# Shaping a minibinder against sialoadhesin

Our target was an Ig-like C2-type domain of human sialoadhesin, a macrophage receptor that recognizes sialic acid. The site was a surface of beta strands and adjoining loops, mostly near the domain's N-terminus.

The target sequence: PPLTPVLTAFLETQAGLVGILHCSVVSEPLATLVLSHGGHILASTSGDSDHSPRFSGTSGPNSLRLEIRDLEETDSGEYKCSATNSLGNATSTLDFH

We began with a helical minibinder of 94 residues: SKPEQAKEHVRDLEDLFNRFARLAARADKGDKELQRIARINERSDLPALYTLRRNIDELIAEARRKGESKEVLEAYEEIKREVEELIRKLEANN

Nothing was tested at the bench, so every structure and every change in binding here is a computed prediction.

At the start, the binder's second helix ran along the target from Leu3 to Thr13, while its first helix touched the target's Phe10 and Val26. Each mutant was made from the best design so far, the working design, and compared with it.

## Asparagine 55 to serine

We changed the binder's asparagine 55 to serine, and computed binding fell sharply. From the second helix, Asn55 had rested against the target's Leu3 and hydrogen-bonded to the backbone of Thr4. With serine, the binder could not be placed reliably. Serine can form hydrogen bonds too, but it was probably too short to reach.

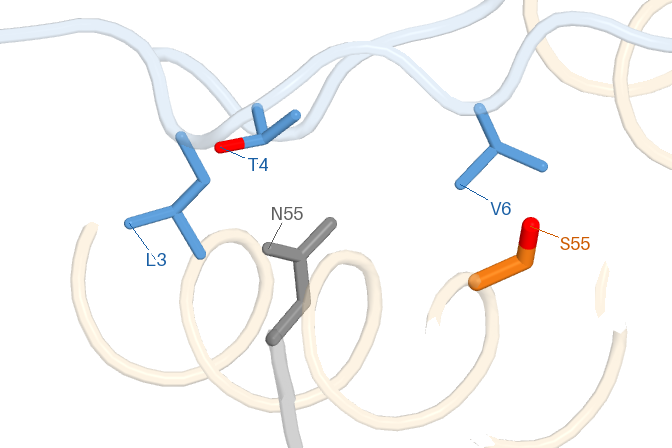
Asparagine 55 to serine, laid onto the earlier pose near target Leu3, Thr4 and Val6, with the old side chain gray, the new one orange and target residues blue. The close-ups each come from a single predicted structure, whose polar contacts are dashed; only those that persist from model to model count as bonds in the text.

## Arginine 19 to phenylalanine

Changing arginine 19 to phenylalanine, in the binder's first helix, left predicted affinity about level. The arginine had lain against the target's Phe10, whereas the new ring lay against Glu12. One contact seemed simply to replace another, and we kept arginine.

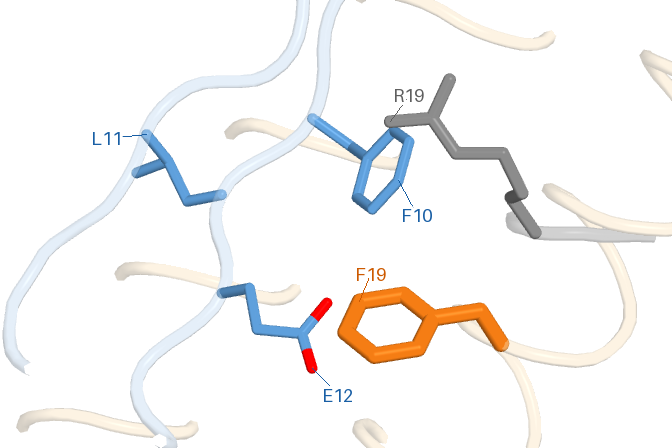
Arginine 19 to phenylalanine beside target Phe10, Leu11 and Glu12, with the old binder laid onto the new pose.

## Asparagine 55 to isoleucine

With the binder's asparagine 55 changed to isoleucine, predicted affinity decreased steeply, and no dependable pose emerged. Isoleucine might have suited the target's greasy Leu3, but its side chain had no way to bond to the Thr4 backbone.

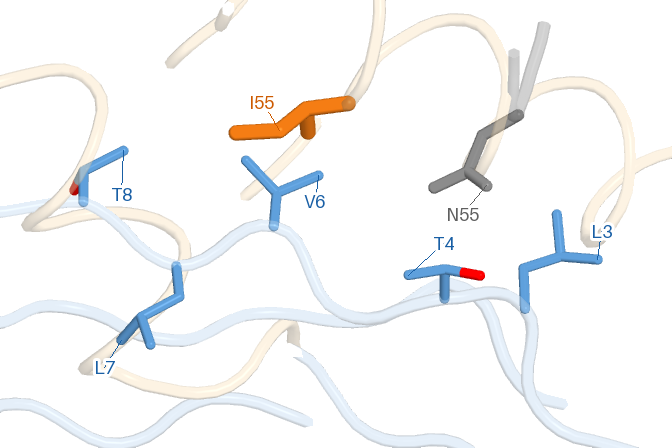
Asparagine 55 to isoleucine, laid onto the earlier pose near target Leu3, Thr4 and Val6.

## Asparagine 41 to aspartate and serine 44 to glutamate

This mutant combined asparagine 41 to aspartate with serine 44 to glutamate, both in the binder's second helix. Computed binding went down. Asn41 had touched the target's Phe10 and bonded to the backbone of Leu11, while Ser44 had bonded to the backbone of Ala9. The mutant's placement was uncertain. Two new negative charges may have been costly to bury against that strand, though we could not divide the blame.

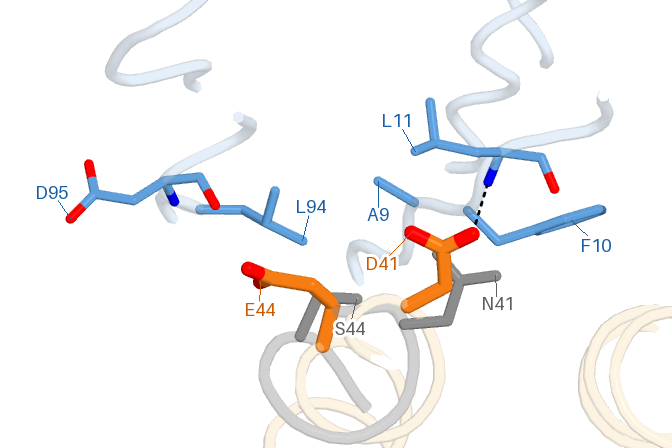
Asparagine 41 to aspartate and serine 44 to glutamate, with target Ala9, Phe10, Leu11, Leu94 and Asp95.

## Asparagine 55 to valine

The binder's asparagine 55 to valine sent computed binding far down, again without a trustworthy pose. Like isoleucine, valine offered no polar group to the target's Thr4 backbone. Together with serine, these mutants suggested that the position needed both the reach and the hydrogen bonding of asparagine's amide.

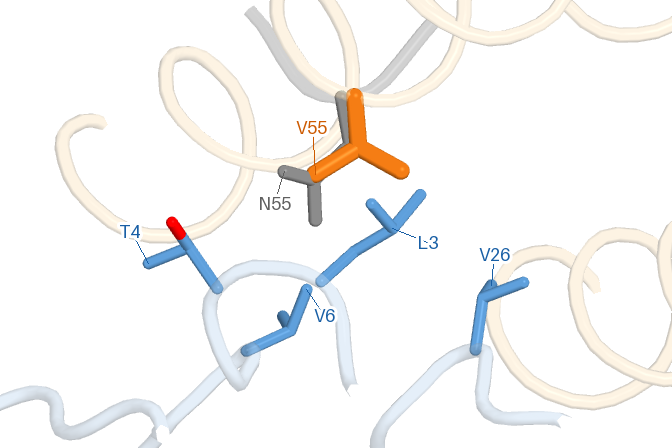
Asparagine 55 to valine, with target Leu3, Thr4, Val6 and Val26.

## Leucine 34 to tyrosine and alanine 48 to leucine

Leucine 34 to tyrosine and alanine 48 to leucine, together in the binder's second helix, made little difference to predicted affinity. Both original residues had only grazed the target. Now Tyr34 hydrogen-bonded to the target's Thr13 and Leu48 pressed against Thr8, but the binder's Ser44 lost its bond to the Ala9 backbone. The gains and the loss may have cancelled, and neither edit was kept.

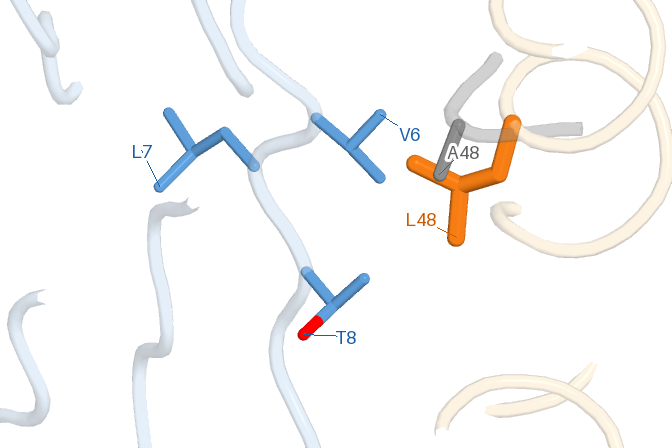
Alanine 48 to leucine, with target Val6, Leu7 and Thr8.

## Isoleucine 79 to methionine

In the binder's third helix we changed isoleucine 79 to methionine, and predicted affinity increased greatly. Neither side chain made lasting contact with the target, so the differences appeared elsewhere. The binder's Asp45 now lay against the target's Thr8 and Ala9 and bonded to the Ala9 backbone. Meanwhile, the binder's Ser44 gave up its own bond to that backbone, and Ile40 lost contact with the target's Leu11.

Methionine is unbranched and flexible, and it may have let the helices settle differently, presenting Asp45 to the strand. This mutant became the working design.

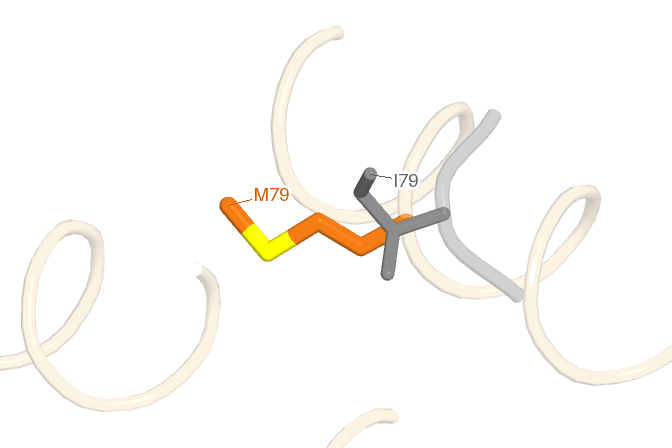
Isoleucine 79 to methionine, with no target residue near enough to be drawn.

## Asparagine 41 to aspartate

Made alone, the binder's asparagine 41 to aspartate caused a large drop in computed binding. In the working design, Asn41 touched the target's Leu11 and bonded to its backbone; with aspartate, the pose became unreliable. The two side chains are nearly the same shape, but aspartate is charged and cannot donate a hydrogen bond. Either difference could explain the loss, and could have contributed in the earlier pair.

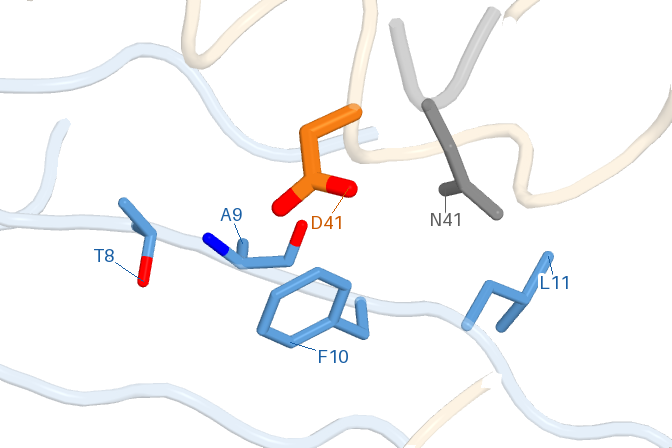
Asparagine 41 to aspartate, with target Thr8, Ala9, Phe10 and Leu11.

## Glutamate 58 to tryptophan

When glutamate 58 in the binder's second helix became tryptophan, predicted affinity decreased heavily. The glutamate had just brushed the target's Leu3. Tryptophan packed against it, and the binder's His9 gained a bond to the target's Val25 backbone, but the binder's Asp45 lost its hold on Thr8 and Ala9. The bulky ring may have tilted the binder, gaining contact at the edge at the centre's expense.

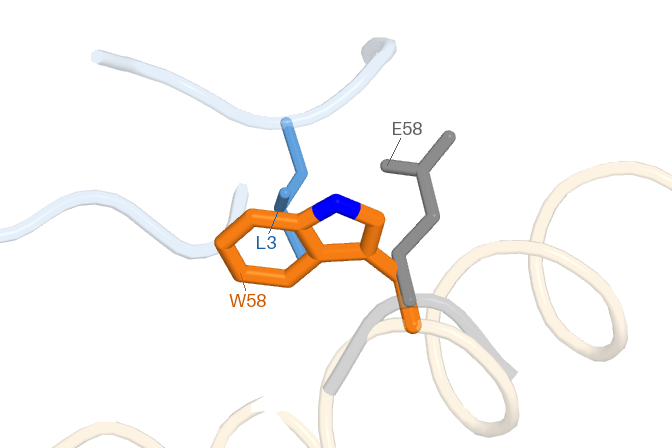
Glutamate 58 to tryptophan, with target Leu3.

## Arginine 26 to lysine

Computed binding held roughly steady with arginine 26 to lysine, in the binder's first helix. Both side chains were long and positive, and both only skimmed the target's Gln14, so little was likely at stake. Arginine stayed.

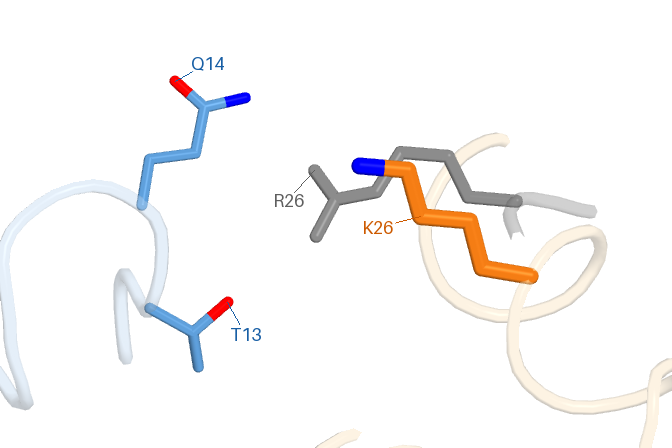
Arginine 26 to lysine, with target Thr13 and Gln14.

## Histidine 9 to glutamine and leucine 46 to isoleucine

We paired histidine 9 to glutamine, in the binder's first helix, with leucine 46 to isoleucine, in its second, and computed binding went up. His9 had touched the target's Ser24 and Val25 and hydrogen-bonded to Ser24. Gln9 bonded to both the side chain and the backbone of Ser24, and leaned on Val6. A flexible amide that both donates and accepts plausibly suited that spot.

Binder position 46 had no persistent target contact before or after, but an indirect contribution could not be excluded. Both edits entered the working design.

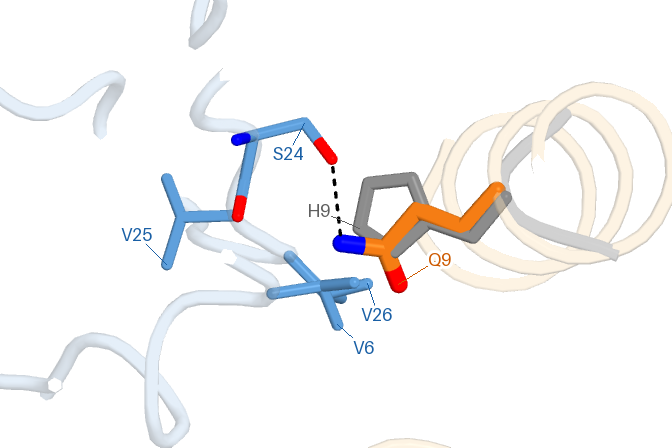
Histidine 9 to glutamine, with target Val6, Ser24, Val25 and Val26.

## Leucine 52 to proline

After the binder's leucine 52 was changed to proline, predicted affinity plunged. Leu52 had covered the target's Val6, and the mutant had no convincing placement. Proline probably both removed that hydrophobic contact and disturbed the second helix, since it lacks the backbone NH that a helix relies on.

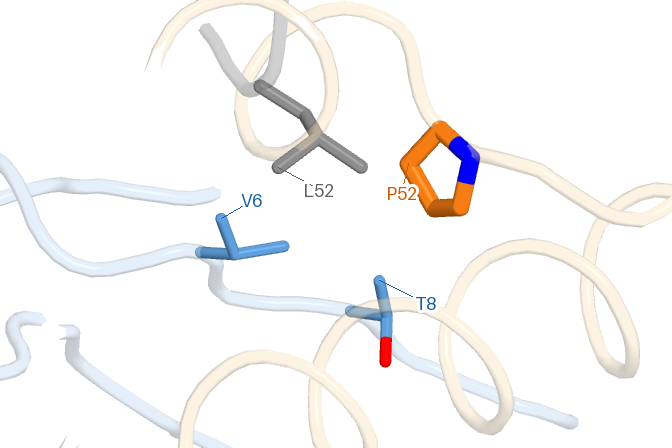
Leucine 52 to proline, laid onto the earlier pose near target Val6 and Thr8.

## Alanine 48 to serine and leucine 52 to isoleucine

The binder's alanine 48 to serine, combined with leucine 52 to isoleucine, lowered computed binding a long way. Ala48 had sat lightly against the target's Val6, Leu7 and Thr8, with Leu52 on Val6, and the mutant's pose was left in doubt. Serine brought a hydroxyl to a largely nonpolar patch, while isoleucine's branch near the backbone may have spoiled the fit. Either could have been responsible.

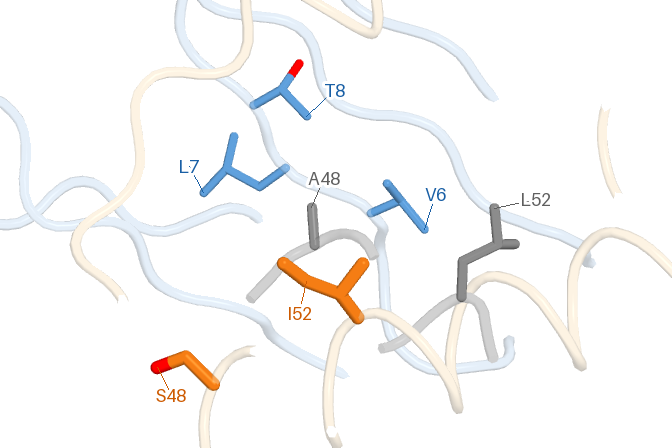
Alanine 48 to serine and leucine 52 to isoleucine, laid onto the earlier pose near target Val6, Leu7 and Thr8.

## Arginine 19 to proline

The binder's arginine 19 to proline decreased predicted affinity. Proline still touched the target's Phe10, and the binder's Ser44 gained contact with Ala9. However, the binder's Leu16 and Asp45 both came off the target's Thr8, and Asp45 lost its bond to the Ala9 backbone. Since phenylalanine had been tolerated here, distortion of the first helix was a likelier cause than the missing charge.

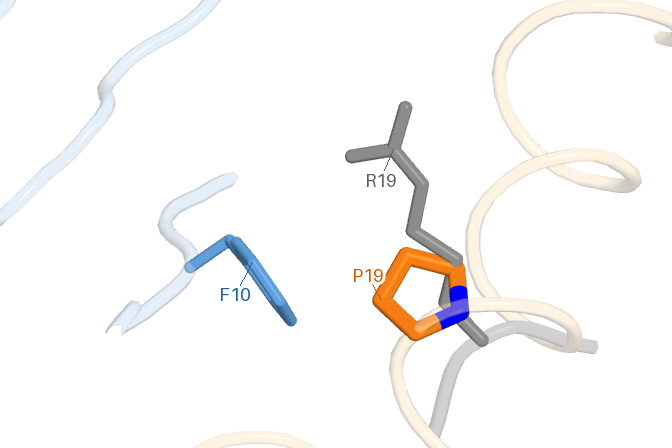
Arginine 19 to proline, with target Phe10.

## Leucine 13 to isoleucine

Leucine 13 to isoleucine, in the binder's first helix, left computed binding essentially unchanged. Leucine had touched the target's Val6, whereas isoleucine kept no regular contact. That particular contact apparently mattered little, and we retained leucine.

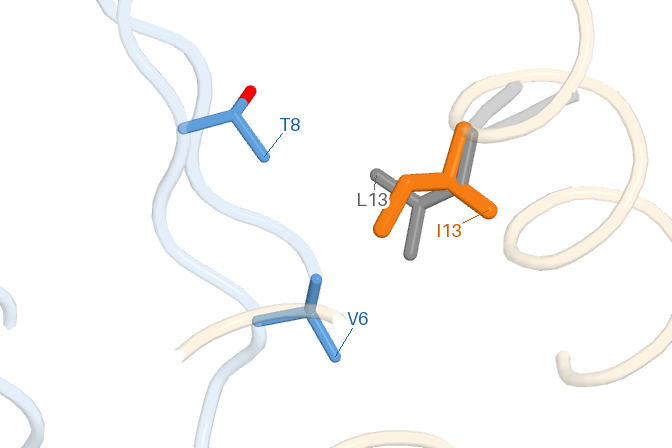
Leucine 13 to isoleucine, with target Val6 and Thr8.

## Serine 44 to isoleucine

With the binder's serine 44 changed to isoleucine, predicted affinity increased. Having lost its backbone bond earlier, the serine had merely grazed the target's Leu94 and Asp95. Isoleucine nestled against Ala9, Leu94 and Phe96, probably helping by covering a hydrophobic patch that serine left open. We carried it forward.

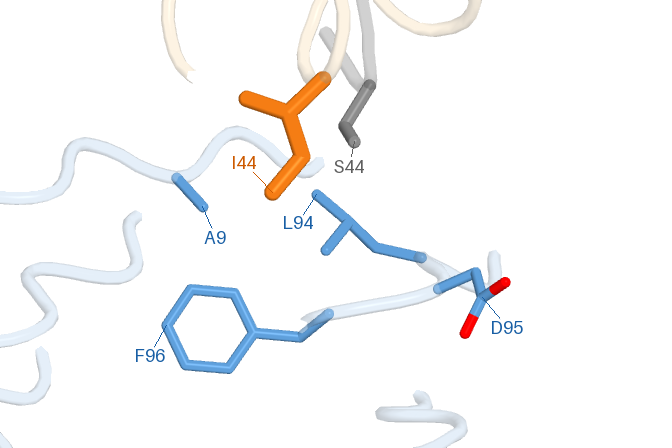
Serine 44 to isoleucine, with target Ala9, Leu94, Asp95 and Phe96.

## The resulting design

The best design carried histidine 9 to glutamine, serine 44 to isoleucine, leucine 46 to isoleucine and isoleucine 79 to methionine. Its computed binding was far above the start's, and its interface was predicted with confidence.

Its sequence: SKPEQAKEQVRDLEDLFNRFARLAARADKGDKELQRIARINERIDIPALYTLRRNIDELIAEARRKGESKEVLEAYEEMKREVEELIRKLEANN

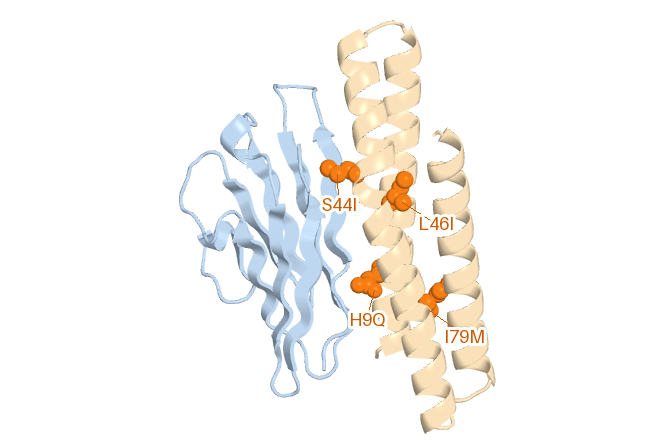
The whole final complex, with the target pale blue, the binder pale orange and the side chains that differ from the start as orange spheres.

## What this target wanted

The predictions favored a helix whose polar side chains met the target's exposed backbone: binder Asn55 at Thr4, Asp45 at Ala9 and Asn41 at Leu11. Neither asparagine tolerated the replacements tried, while the case for Asp45 was indirect. Gln9 added an amide at the target's Ser24, though it was only tested alongside Ile46.

Around these bonds, the predictions favored hydrophobic cover, with binder Leu52 on the target's Val6 and Ile44 against Ala9, Leu94 and Phe96. Behind the interface they favored Met79, apparently for how it arranged the helices. Binder positions 13 and 26 accepted conservative swaps, and position 19 accepted a ring.

The predictions argued against proline in the contacting helices, a negative charge at binder position 41, tryptophan at 58, and serine at 48 combined with isoleucine at 52. Added contacts did not improve computed binding when they came at the cost of the bond to the target's Ala9 backbone with nothing to take its place.